Target, an acyl carrier protein from Actinomycetes: MEREEVVTALEKALTEVLDQPVHDLKGDTRLFEDLHLDSTTALETLMALEDTIGLEVDPEELDADDFETVDKFTDFVLKAKA

Starting antibody Fv: VH: QVQLQESGPGLVKPSETLSLTCTVSGGSISKIFYFWGWIRQPPGKGLEWIGSIFGLPSTYYNPSLKSRVTISVDTSKNQFSLKMNSMTAADTAVYYCARQKLIYIKGGGPYPVLFVDYWGQGTLVTVSS VL: QSALTQPPSVSGAPGQRVAISCTGSSANTVLSDGVHWYQQLPRTAPKLLIYGGDFRPSGVPDRFSGSQSGTSASLVITGLQPEDEADYFCQSSDSKRQVKVFGTGTKVTVL

Backbone model:
């Protein structure tokens, strides 16, 4: 799975979860500070990615650092899919 | 297994600031679907939530206490803390630190649940001249 | 401080069934996210007993069960044992926020 595919899936999930268009994410975009995610919408985003790209994640294994930026989250997804 | 341990003074003078620390062992404070919080119980009475901090940028306070409470986290020490200003005799209580877990229940409703899954042992704080 | 209403006390003989109600006040029942129950044995910290209305964590005996409907929730203890003598608190969960509301507490006495 390529980085572009992860970012596209993330944009789609965030669009649904935040109920507003999300596109053209930059790698350094901060998920909580810039996109205003909270713990609930972060959890909803993970559920949406499970549905679309088969991401299976134990929530107890997620670190705050994994959710810092789009790049860090993409790295996390690619590692989980490997 | 996660364990929570409160530390701080047991006696505070009226109008002074209470400062308590909770040390977390057996788990990381940096995990994002846990909230870290403080709950108090006056002797012989019920439980009152003071506030909680989420592992990324949000802190949530009981509205009745918000003006005098600060909760903070120190990830390098795996600790979180409570400061409460302007203490009065009414603030005498056992203070608990707590871990709260956020989950979706599959097959349940479309909403997550948030509950305390671990409590500290509690520390009595007495406010007295 | 708003609270969820519980009876102040209930009692039963060993082996009996007791039930503890938890009722939200009018505008904000806060039961939509589920009700959680905590047991507090004498001179100890509370511990989780039931979460999400009816889920029992590992290690909690199956004689403890929960249910909820509308503005009310209930904790039931069957086969009452002397060690069940404790205070029991319900708590509503608003996972979007930000306000936790505990019940008024119920003392269970084993006769």
């Amino acid at each position: 799975m390529e980085r572009e595919e992860v970012v596209t899936a993330l944009e789609k999930a965030l669009t649904e979860v935040l109920d507003q268009p999300v596109h053209d994410l930059k790698g350094d975009t901060r998920l909580f500070e810039d996109l205003h995610l909270d713990s609930t919408t972060a959890l909803e985003t993970l559920m949406a990615l499970e549905d679309t790209i088969g991401l299976e994640v134990d929530p107890e294994e997620l670190d705050a650092d994994d959710f810092e930026t789009v790049d860090k989250f993409t790295d996390f997804v690619l590692k989980a899919k490997a | 297994q996660v364990q929570l341990q409160e530390s701080g003074p047991g006696l505070v003078k009226p109008s002074e600031t209470l400062s308590l620390t909770c040390t977390v062992s057996g788990g990381s404070i940096s995990k994002i679907f846990y909230f870290w919080g403080w709950i108090r119980q006056p002797p012989g009475k019920g439980l009152e939530w003071i506030g909680s901090i989420f592992g990324l940028p949000s802190t949530y306070y009981n509205p009745s206490l918000k003006s005098r409470v600060t909760i903070s986290v120190d990830t390098s020490k795996n600790q979180f803390s409570l400061k409460m200003n302007s203490m009065t005799a009414a603030d005498t209580a056992v203070y608990y630190c707590a871990r709260q877990k956020l989950i979706y229940i599959k097959g349940g409703g479309p909403y997550p649940v948030l509950f305390v899954d671990y409590w500290g042992q509690g520390t009595l704080v007495t406010v007295s001249s | 401080q708003s609270a969820l209403t519980q009876p102040p006390s209930v009692s039963g003989a060993p082996g009996q069934r007791v039930a503890i109600s938890c009722t939200g006040s009018s505008a904000n029942t806060v039961l939509s996210d589920g009700v959680h129950w905590y047991q507090q044995l004498p001179r100890t910290a509370p511990k989780l007993l039931i979460y999400g209305g009816d889920f029992r964590p590992s290690g909690v005996p199956d004689r403890f069960s929960g249910s909820q409907s509308g503005t009310s929730a209930s904790l039931v203890i069957t086969g009452l044992q002397p060690e069940d003598e404790a205070d029991y608190f319900c708590q509503s969960s608003d996972s979007k926020r930000q306000v936790k509301v505990f019940g008024t507490g119920t003392k269970v006495t084993v006769l």

The site was mostly helical, with hydrophobic side chains (F32, L43, L46, M47, F67), a polar S39/T40 pair and an acid-rich stretch from P59 to A64. Antibody residues are marked HC (heavy chain) or LC (light chain) and numbered sequentially along each chain; unmarked residues are the target's. Nothing was measured, and every structure and outcome here came from a prediction model.

The first candidate combined HC F33L and HC L102Q, and was predicted to be a worse binder than the incumbent, the starting Fv. The HC F33 ring had reached A42, L43, L46, P59 and L62, whereas leucine kept only L43 and P59. HC Q102 still touched L43 and hydrogen-bonded to the S39 backbone, but that apparently did not make up for the lost hydrophobic surface.

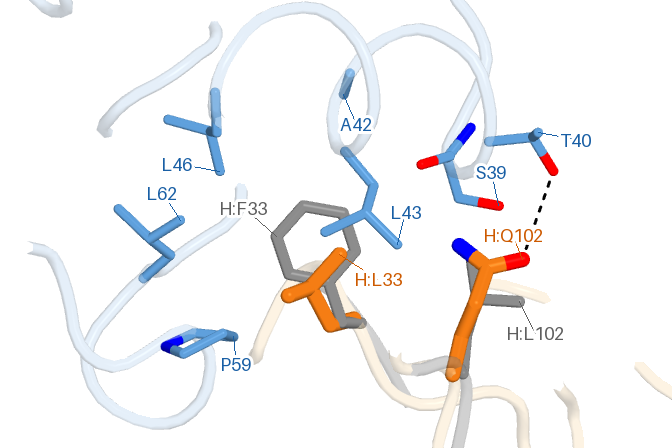
HC F33L and HC L102Q near S39, L43, L46 and P59, with old side chains gray, new ones orange and target residues blue. These views use one predicted model apiece and draw its polar contacts as dashes; the text counts only contacts that most of the models share.

Next came HC I32L with HC P112I. In silico, affinity improved greatly over the incumbent. HC L32 kept the backbone hydrogen bond to L62 and the packing on A64 and F67, while trading D63 for F32 and L62. HC I112 extended proline's contact with T40 to L43 and E44. Both plausibly buried more nonpolar surface, and both were carried forward.

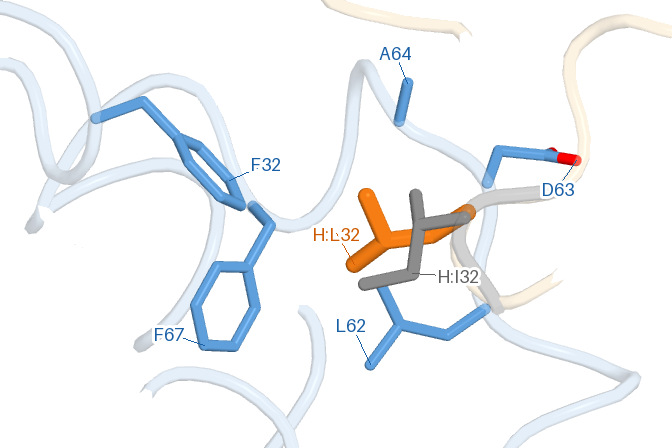
HC I32L with target F32, L62, D63, A64 and F67.

With HC S30V and HC L32Q, the Fv was predicted to bind far less readily. The model could not place it reliably, so there were no new contacts to read. Valine should still be able to make the backbone bond from HC S30 to A64, so I suspected the polar glutamine among hydrophobic neighbours.

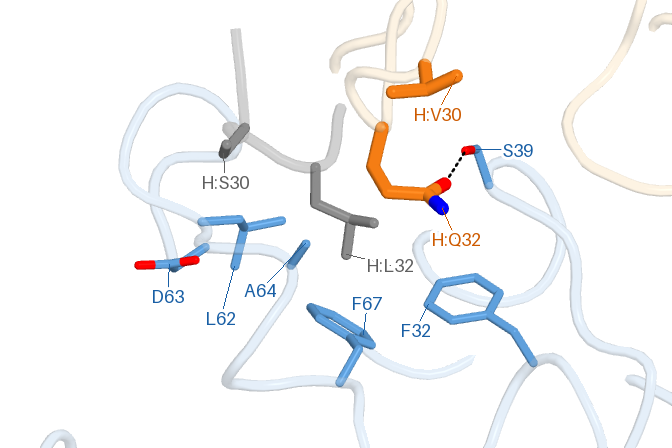
HC L32Q and HC S30V near target F32, L62, A64 and F67.

The HC S30T, HC F35Y candidate showed improved predicted binding. HC T30 preserved the backbone bond to A64 and added a hydrogen bond to D63. HC Y35 still lay against S39 and now hydrogen-bonded to it too. Each seemed to gain a polar partner without giving up an existing contact, and the pair joined the incumbent.

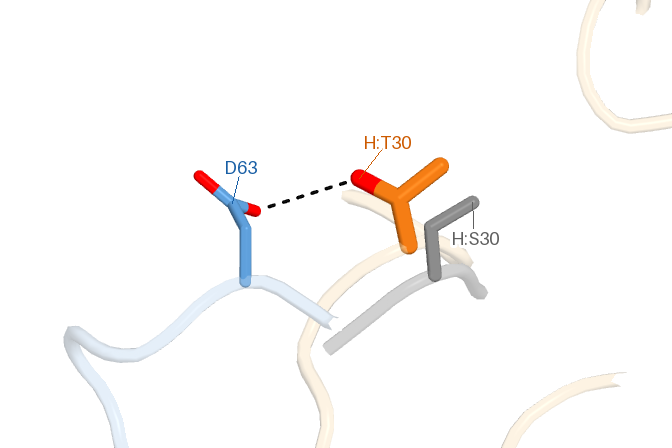
HC S30T beside target D63.

Set against that design, HC L32E with LC R97S was far inferior in computed binding. No dependable pose emerged. LC R97 had only grazed S39 and T40, whereas HC L32 had been nestled among F32, L62, A64 and F67. Burying a carboxylate there, on an already acidic target, looked the likelier problem.

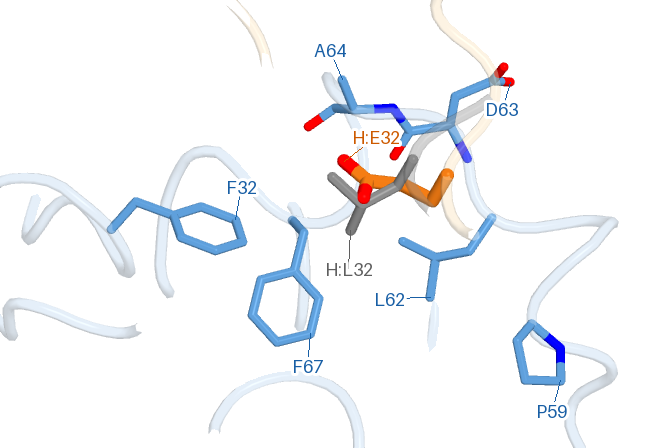
HC L32E laid onto the earlier design's pose, near target F32, L62, A64 and F67.

HC L32G with HC I112F gave a much worse predicted binder than the incumbent. Glycine kept the backbone bond to L62 but had no side chain to pack, and HC F33 picked up L62 and F67. HC F112 touched the same residues as isoleucine. Elsewhere, HC K101 stopped packing on E60 and HC K106 lost its salt bridge to E50. The backbone bond apparently needed a side chain to support it, though the bulkier HC F112 may also have hurt.

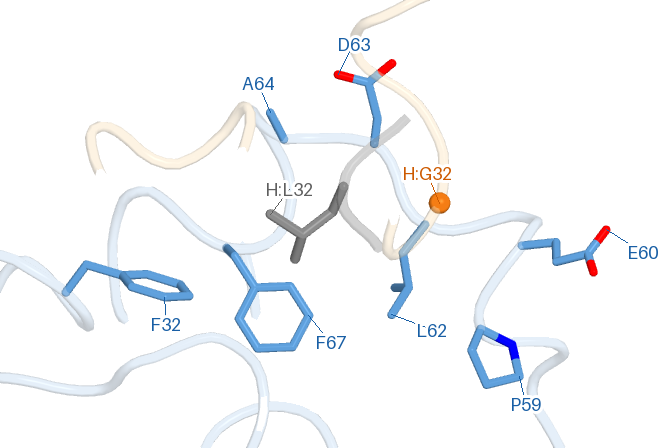
HC L32G with surrounding target residues, including F32, L62, A64 and F67.

For HC I112L with LC R97N, modelled affinity declined sharply. Leucine met T40, L43 and E44 just as isoleucine had, and asparagine lost the arginine's faint touch on S39 and T40. Those contacts did not explain so large a drop. Isoleucine's shape or the arginine's positive charge may have mattered.

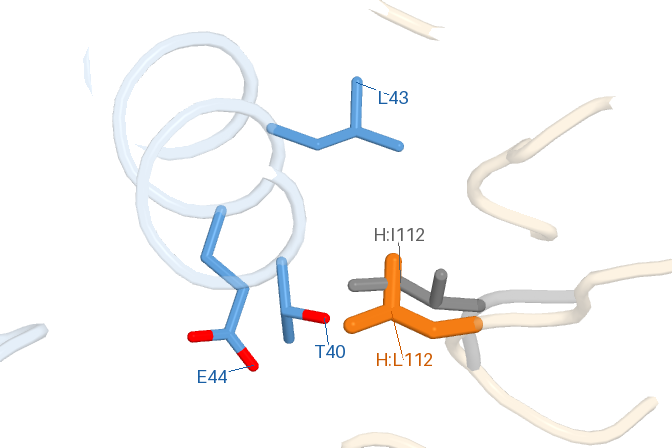
HC I112L against target T40, L43 and E44.

Carrying HC F33I and HC L102H, the Fv was expected to bind much less readily. HC I33 kept P59 and touched E60, but let go of A42, L43 and L46. HC H102 hydrogen-bonded to S39 and T40, and the HC L32 backbone also found S39. Meanwhile, the HC Y35 bond to S39, the HC K31 salt bridge to D63 and HC L32 packing on A64 disappeared. New hydrogen bonds again seemed a poor exchange for the ring's packing.

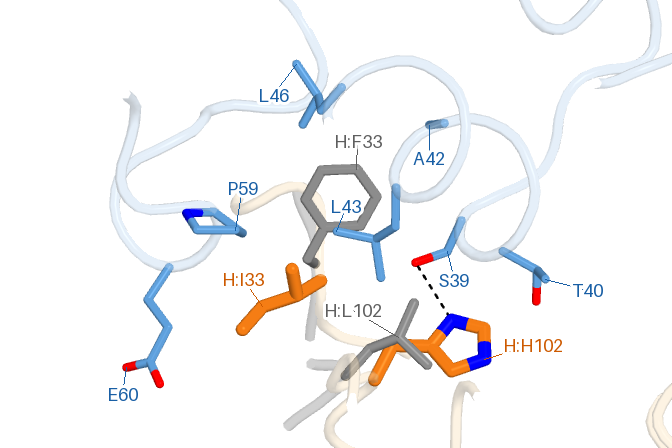
HC F33I and HC L102H near target S39, T40, L43, L46 and P59.

The HC L32H, HC I103Q candidate showed greatly reduced binding in the model. The pose shifted, leaving histidine on F32 alone, without the backbone bond to L62. HC T30 lost D63 and A64, and HC F33 moved from P59 to S39 and A64. HC 103 was marginal either way, brushing L43 before and P59 after, so a poorly fitting polar ring at HC 32 was the more plausible cause.

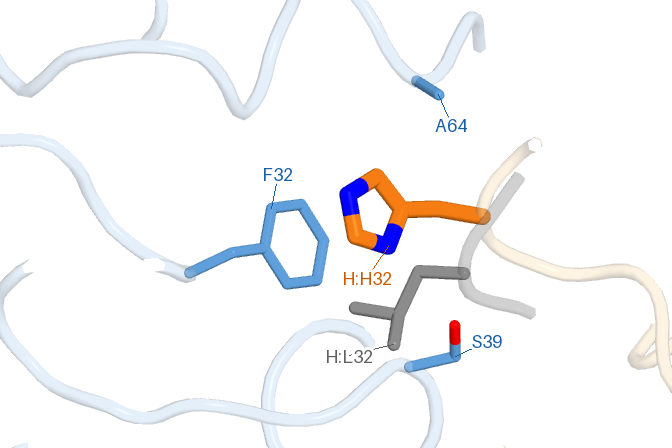
HC L32H near target F32, S39 and A64, with the old binder laid onto the new pose.

Compared with the incumbent, HC Y34F with HC I103K was superior in predicted binding, and both were kept. HC Y34 no longer had its original hydrogen bond to E60, and phenylalanine packed there just as tyrosine did. HC K103, like isoleucine, only skimmed L43. The contacts offered no explanation, although extra positive charge might suit this acidic target.

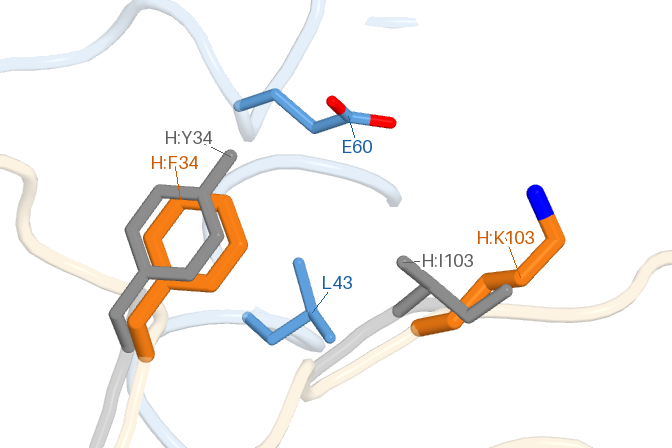
HC Y34F and HC I103K with target L43 and E60.

HC F54W with HC K106R made about as good a predicted binder as the new incumbent. Tryptophan added D38 to the contacts with F32 and S39. Arginine kept the E50 salt bridge, added one to D51, and both packed on M47 and hydrogen-bonded to its backbone. HC F33 reached L46 and HC L56 reached A64, but HC L32 stopped packing on L62. The extra contacts brought no net gain, and the incumbent stayed.

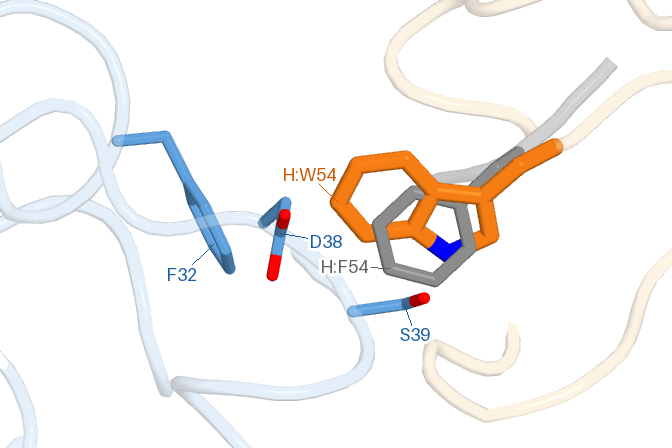
HC F54W with target F32, D38 and S39.

With HC F33Y and HC L102I, computed affinity fell steeply. The model settled on no trustworthy pose. HC F33 had rested on A42, L43 and P59, and HC L102 on S39 and L43. An added hydroxyl in that nonpolar spot or altered branching next to L43 could each have spoiled the fit.

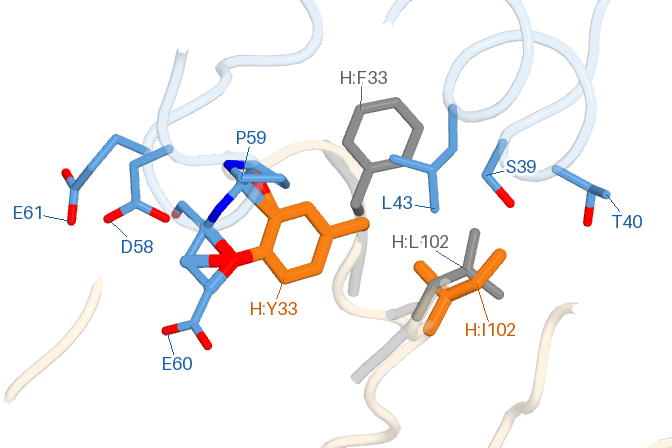
HC F33Y and HC L102I near target S39, L43 and P59.

Given HC K31R and HC F54W, the Fv was predicted to bind about as before. Arginine still packed on E61 but swapped the hydrogen bond to its backbone for a salt bridge with D63. Tryptophan again reached D38, while HC L56 gained A64 and HC L32 lost its L62 packing. These looked like even trades, and neither mutation was kept.

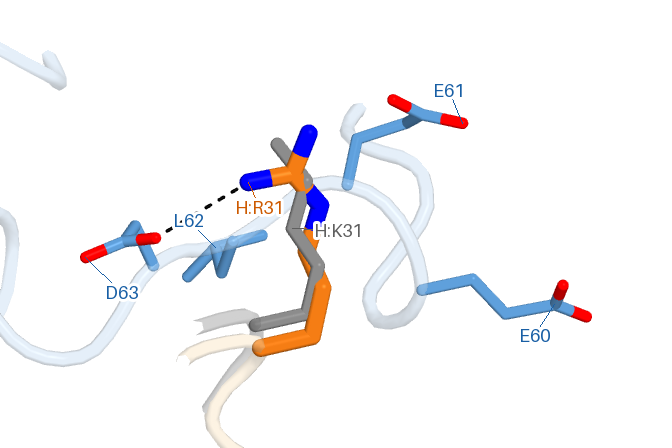
HC K31R beside target E60, E61, L62 and D63.

The HC K31E, HC K101R candidate showed much weaker predicted binding. HC R101 retained the E60 salt bridge, though not the packing, while HC E31 made no lasting contact. HC T30 lost its bonds to D63 and A64, and HC L32 its backbone bond to L62. New contacts from HC L32, HC F33 and HC Y35 did not compensate. Repulsion between glutamate and the acidic stretch probably dislodged the loop.

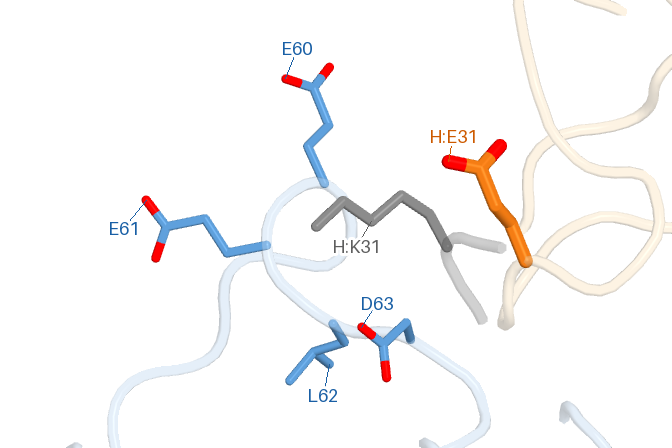
HC K31E beside target E60, E61, L62 and D63.

Against the incumbent, HC F54W with LC D54N was essentially indistinguishable in modelled binding. LC 54 had no stable target contact in either form, making this the cleanest look at the tryptophan. It added D38 and HC F33 gained L46, but HC L32 again lost its packing on L62, which may have offset any benefit. The incumbent stood.

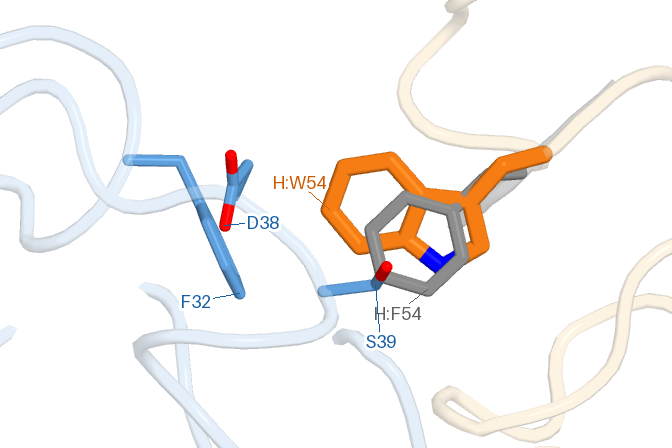
HC F54W against target F32, D38 and S39.

The best design overall carried HC S30T, HC I32L, HC Y34F, HC F35Y, HC I103K and HC P112I, with LC unchanged. It was predicted to bind far better than the start, with a confidently modelled interface.

Final Fv: VH: QVQLQESGPGLVKPSETLSLTCTVSGGSITKLFFYWGWIRQPPGKGLEWIGSIFGLPSTYYNPSLKSRVTISVDTSKNQFSLKMNSMTAADTAVYYCARQKLKYIKGGGPYIVLFVDYWGQGTLVTVSS VL: QSALTQPPSVSGAPGQRVAISCTGSSANTVLSDGVHWYQQLPRTAPKLLIYGGDFRPSGVPDRFSGSQSGTSASLVITGLQPEDEADYFCQSSDSKRQVKVFGTGTKVTVL

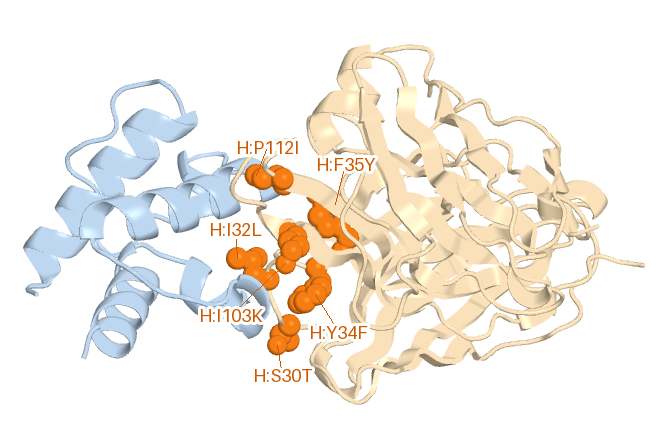
The final complex, with the target pale blue, the binder pale orange and side chains that differ from the start as orange spheres.

Mutations always came in pairs, so preferences at single positions were inferences. The predictions favored a hydrophobic centre: leucine at HC 32 against F32, L62, A64 and F67, phenylalanine at HC 33 against A42, L43 and P59, and HC L102, HC Y104 and HC I112 around L43. At the rim, they favored hydroxyls at HC 30 and HC 35 for D63 and S39, with backbone bonds to L62 and A64 intact. Positive side chains at HC 31, HC 101 and HC 106 suited the acidic surface around E61, E60 and E50. Phenylalanine sufficed at HC 34 and HC 54.

They argued against polar, charged or missing side chains at HC 32, an acid at HC 31, and replacing HC F33 and HC L102, even with close relatives. Changes to HC I112 or LC R97 also appeared only in candidates with much weaker predicted binding.